Mutating a minibinder against an Acidobacteriota peptidylprolyl isomerase

The target was a peptidylprolyl isomerase from Acidobacteriota, possibly a single domain of it.

Target sequence: MMTCWHRTIAVLALAASMSAMAQQTPAPTTAPKQGDAPKQVDASKQADAPKQGDAPKQGDAPKQGDAPKQGDAPKQGDAPKQGELLDRVVAIVNKQLILESDVNQEMRFAEIQPFRLARGGTPYEQALNRLIDRTLVYQQALEQQLEPVSDEEVDAELEQLKKQLSECQIYKCSANEDSWKEFLAQYGITEQEMREHWRQRMTVLRFIEQRFRSGANITDQQITEYYEKTLVPEVKARGGTPPPLDQVSSRIEEVLLQQQVSAMLQDWLKSLREQGSVRIFKDGEVAP

Starting binder: DDDDDDDDFDDLLIDFFVFAIFIADLLENTDPNDFLVMEYLFKVLQRVFRKLKEKVERKKKKGNNSKKAETKEKIFEEGLEELFKVFAEED

Nothing was tested at the bench, so every structure and every change in binding described here is a computed prediction.

1. The first mutant carried F22N, A88S and D91S, and was predicted to bind more strongly than the starting design. In the binder's first helix, F22 had lain against target V255, Q258 and Q259. N22 kept V255 and hydrogen-bonded to Q258, an amide suiting a glutamine-lined surface. At the binder's C-terminus, S88 retained the backbone hydrogen bond to target R116, and S91 made one to the backbone of target L117, which D91 had not. The pose also moved, and no single mutation could be credited. This mutant became the template, the best design so far.

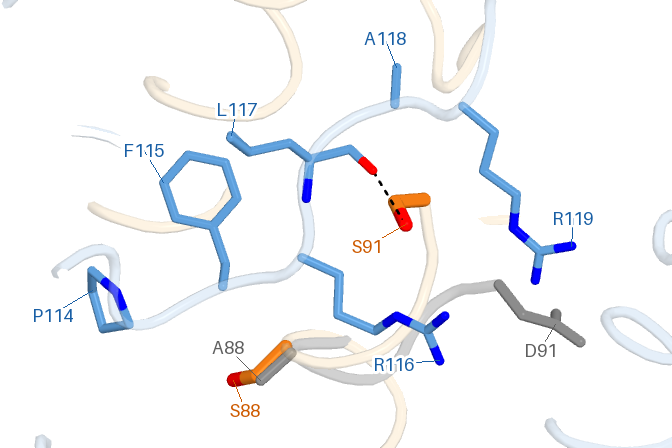
D91S and A88S beside target P114 to R119, with the old binder laid onto the new pose; old side chains are gray, new ones orange and target residues blue. Each close-up shows one of several predicted models, with close polar atoms joined by dashes; the discussion ignores those that don't recur across predictions.

2. The A20K mutant was expected to bind about as well as the template, which was kept. A20 had no steady contact, whereas the lysine came close to target R238. That repulsion may have been offset by new hydrogen bonds to target Q259 and Q266 as the binder shifted.

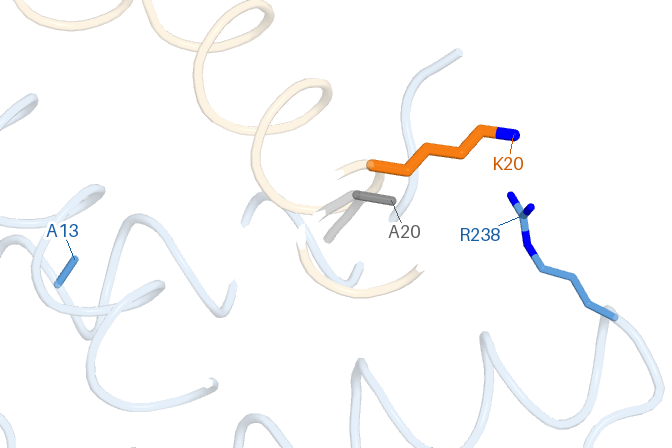
A20K with target A13 and R238.

3. With N22Y, the binder's predicted hold on the target was weaker. Tyrosine restored the contacts of the original phenylalanine but gave up the hydrogen bond to target Q258, and binder R50 lost its own to target Q160. The site seemed to prefer a compact amide to a ring, and N22 stayed.

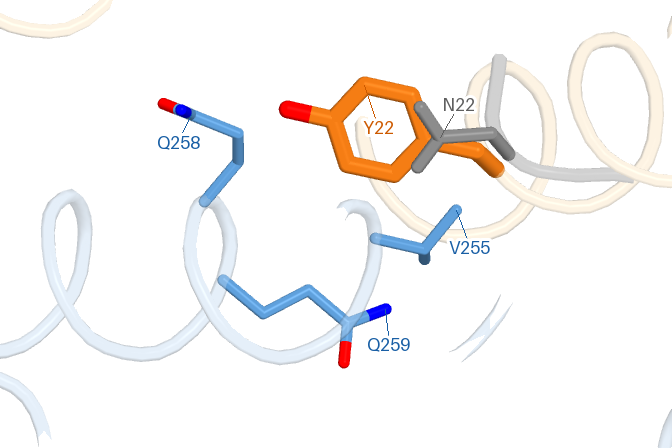
N22Y with target V255, Q258 and Q259.

4. In the presence of V18I, modelled binding appeared enhanced. V18, in the first helix, had rested against target R251, while isoleucine reached target L231. In the adjusted pose, binder I14 met target V235 and binder N22 added a hydrogen bond to target Q259. The extra carbon probably seated the helix better on this hydrophobic patch. This mutant became the template.

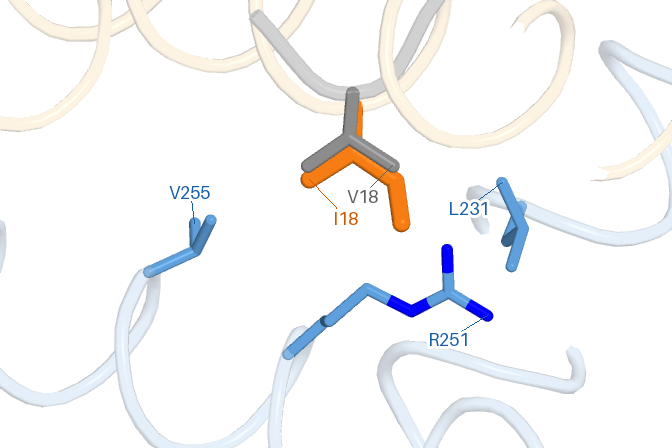
V18I with target L231, R251 and V255.

5. Next came F17W, F35E and K43F, together predicted to bind about as strongly as the template. W17 covered target V235 and R238 as phenylalanine had. In the second helix, E35 added a salt bridge to target R130, and F43 extended from target L205 to E209. Binder Y40, however, lost its hydrogen bond to that glutamate, so gains and losses may have cancelled. None was retained.

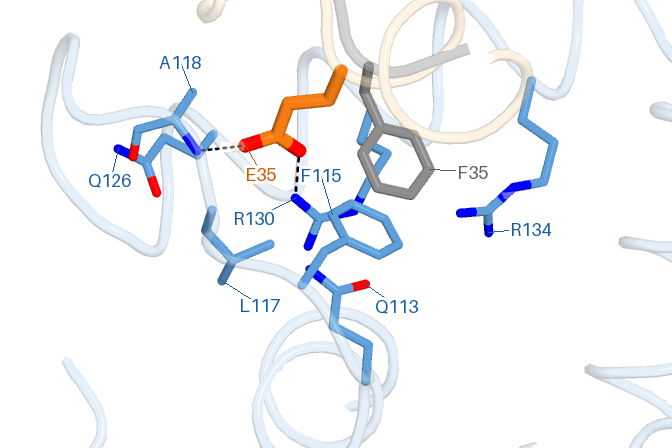
F35E among target F115, L117, R130 and R134.

6. The E28K, N29K and R50K mutant was predicted to be less able to bind. K28 lost the glutamate's contact with target W5, while K29 preserved a backbone hydrogen bond to target Q266. K50, shorter than arginine and lacking its guanidinium, no longer bonded to target Q160. Binder D11 also lost its salt bridge to target R251. Any of these losses could have contributed, and the template stood.

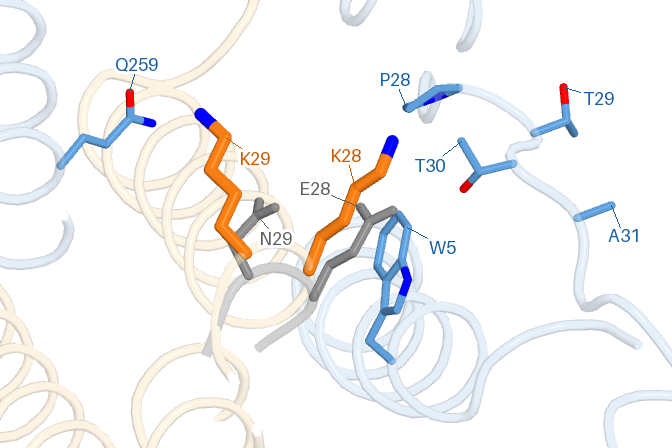
E28K and N29K near target W5 and Q259.

7. With F16Y, V44H and S91Y, the computed grip on the target weakened. Residue 16 moved from target A15 to L14 and hydrogen-bonded to target S17. H44 lay against target Q258 as valine had, and Y91 made a backbone hydrogen bond to target R116. These contacts looked harmless, so the cost may have come from the altered pose, in which binder N22 and L26 both let go of target Q259. The mutant was dropped.

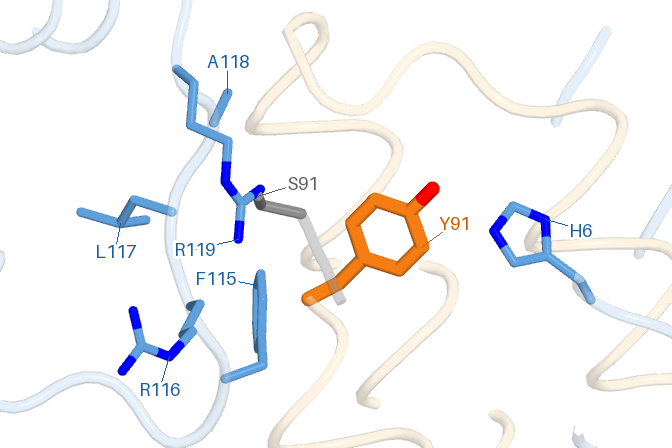
S91Y beside target F115 to R119.

8. With N22S, E28Q and R47N present, predicted binding was diminished, and the template was kept. S22 still touched target V255 but was apparently too short to bond with Q258 or Q259. Q28 left target W5, and N47 gave up the salt bridge to target E209. Escaping the nearby positive charge of target R213 did not seem to repay those losses.

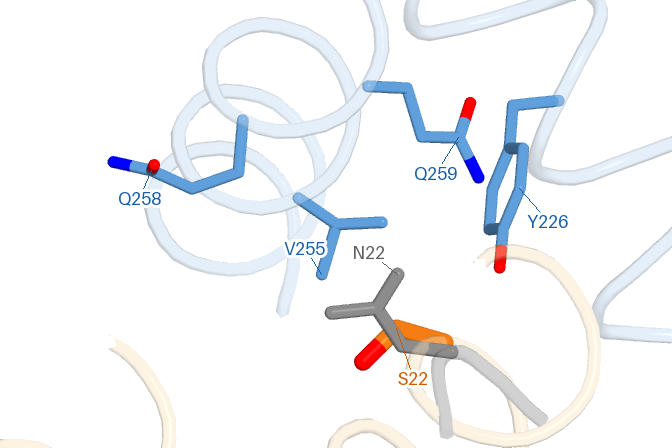
N22S with target V255, Q258 and Q259.

9. The combination of I21L, V48T and G79Q was predicted to bind more strongly and became the template. L21 kept target E234 but released T230, and T48, like valine, only grazed target Q258. In the third helix, Q79 reached target M18, where glycine had offered no side chain. Binder F17 spread onto target L231 and E234, while binder I18 moved from L231 to target V248. The new contact or the reseated first helix could have explained the gain.

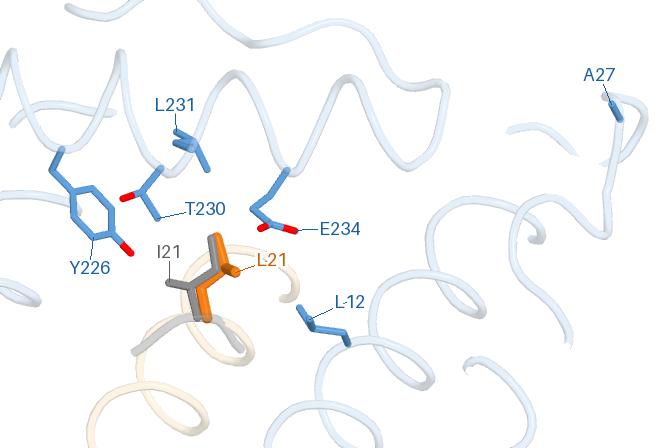
I21L with target Y226, T230, L231 and E234.

10. The L13E, K43R and E90H mutant was expected to bind less well. L13 had nestled against target M18 and A22, a nonpolar surface poorly suited to a carboxylate, and E13 abandoned it. R43 gained a salt bridge to target E157 but approached the like charge of target R201. H90 lost contacts that had been marginal anyway. The template was unchanged.

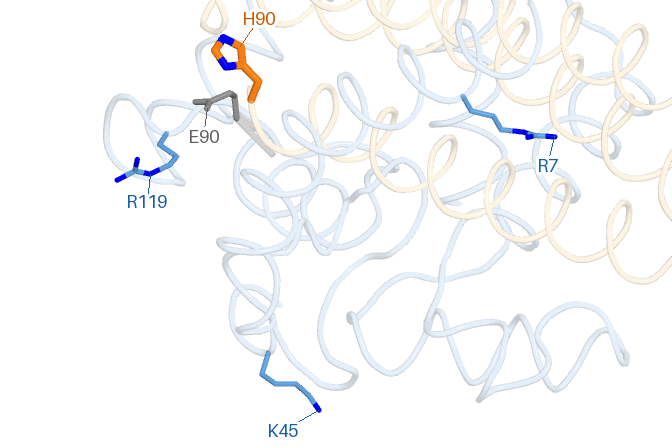
E90H with target R7, K45 and R119.

11. With E28K alone, the predicted hold was essentially unchanged, and the mutation was not kept. In this template E28 merely brushed target C4, R7 and T8, and the lysine made no lasting contact. Reversing a charge at the rim seemed to matter little.

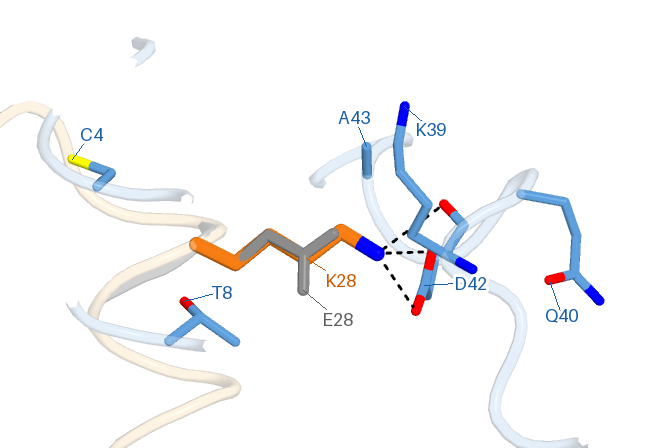
E28K near target C4 and T8.

12. In the presence of I14M, E28K and K51E, modelled binding fell, so the template stayed. M14 added target V235 to the existing contact with P243, while K28 and E51 only skimmed target T8 and R251, respectively. Binder D11 lost its salt bridge to R251, and binder L41 left target S262. Since E28K alone had been neutral, suspicion fell on the other two mutations or the combination.

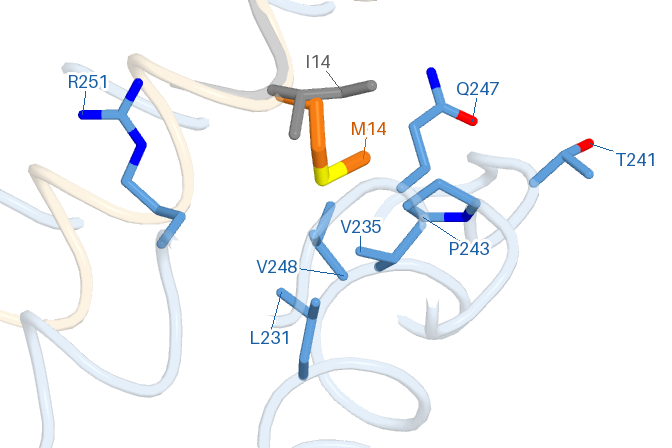
I14M among target V235, P243 and R251.

13. The mutant bearing I23F, D25N and L52F was predicted to bind more weakly and was set aside. Neither new phenylalanine found a steady partner on the target. D25 had hydrogen-bonded to target Q259, but N25 hardly reached it, perhaps because a neutral amide is a weaker acceptor than a carboxylate. The shifted pose also cost binder D11 its salt bridge and binder Y40 its contacts with target L205 and its hydrogen bond to E209.

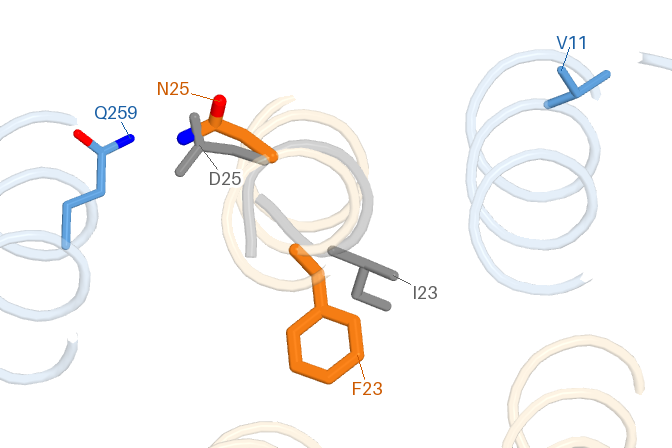
D25N and I23F with target V11 and Q259.

14. D10E was expected to leave the binder about as able to bind. Neither acid made a steady contact from this spot in the first helix, so the extra methylene presumably had nothing to act on. D10 was kept.

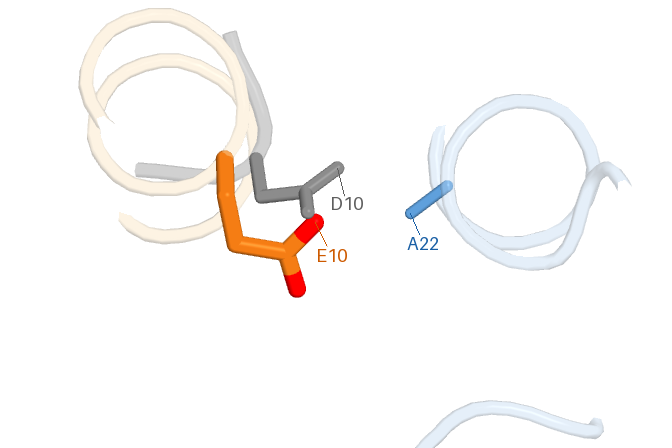
D10E with target A22.

15. With L13K, E28S and E90Q, the computed hold stayed about the same, as did the template. K13 lost target A22 but, unlike the earlier glutamate, still lay against target M18, plausibly through its long aliphatic stem. S28 remained peripheral, and Q90 settled against target R7.

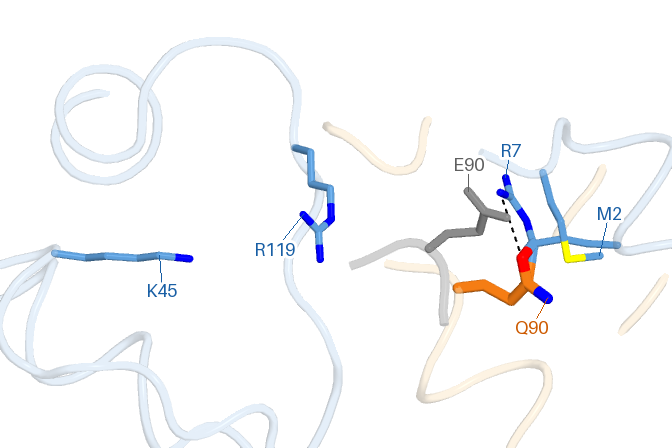
E90Q with target M2, R7, K45 and R119.

16. With D15E, F17L and I18Y, predicted binding was greatly diminished. E15 preserved the salt bridge to target R251. F17 had spanned target A15, L231, E234, V235 and R238, and L17 held none of them steadily. Y18 reached target Y226, L231 and V255, but the pose moved and binder Y40 again lost target L205 and its bond to E209. Losing the ring at 17, adding bulk at 18, or both probably unseated the binder, and the mutant was discarded.

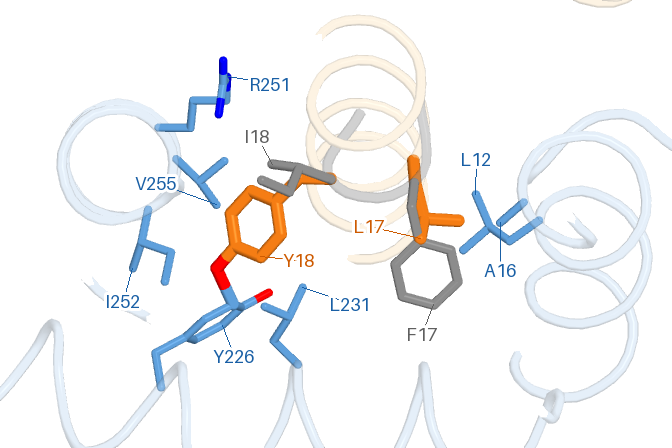
F17L and I18Y among target Y226, L231, R251 and V255.

The best design was mutant 9, carrying V18I, I21L, F22N, V48T, G79Q, A88S and D91S. It was predicted to bind far better than the starting design, with a confidently modelled interface.

Final binder: DDDDDDDDFDDLLIDFFIFALNIADLLENTDPNDFLVMEYLFKVLQRTFRKLKEKVERKKKKGNNSKKAETKEKIFEEQLEELFKVFSEES

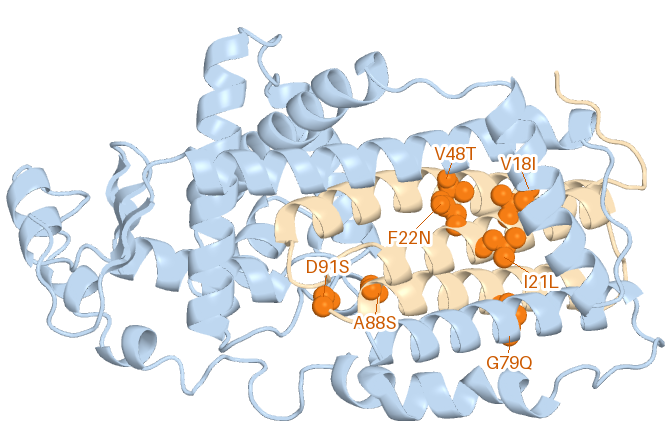
The whole final complex, with the target pale blue, the binder pale orange and side chains that differ from the start as orange spheres.

The predictions favored a first helix that combined hydrophobic anchors with polar partners. The clearest evidence, from single mutations, was for isoleucine over valine at binder position 18 and asparagine over tyrosine at 22, facing target Q258 and Q259. Grouped mutations suggested an aromatic ring at 17 against target V235 and R238, an aliphatic stem at 13 against target M18, and aspartate at 25 for target Q259. Acids at binder positions 11 and 15 paired with target R251, and every mutant that lost the D11 salt bridge was predicted to be weaker.

In the second helix, binder L36, V37, Y40 and F42 supplied hydrophobic contacts around target V137, L265, I208 and F115. Binder E39 paired with target R201, R47 with target E209, and R50 with target Q160. Apart from the two arginines, these residues were never mutated, so their importance rested on the models alone. In the third helix, binder Q79 added a contact with target M18.

The predictions argued against a ring at binder position 22 and, less directly, against serine there, leucine at 17 combined with tyrosine at 18, an acid at 13, and shorter side chains at 47 and 50. The substitutions tried at peripheral positions 10 and 28 offered no predicted gain.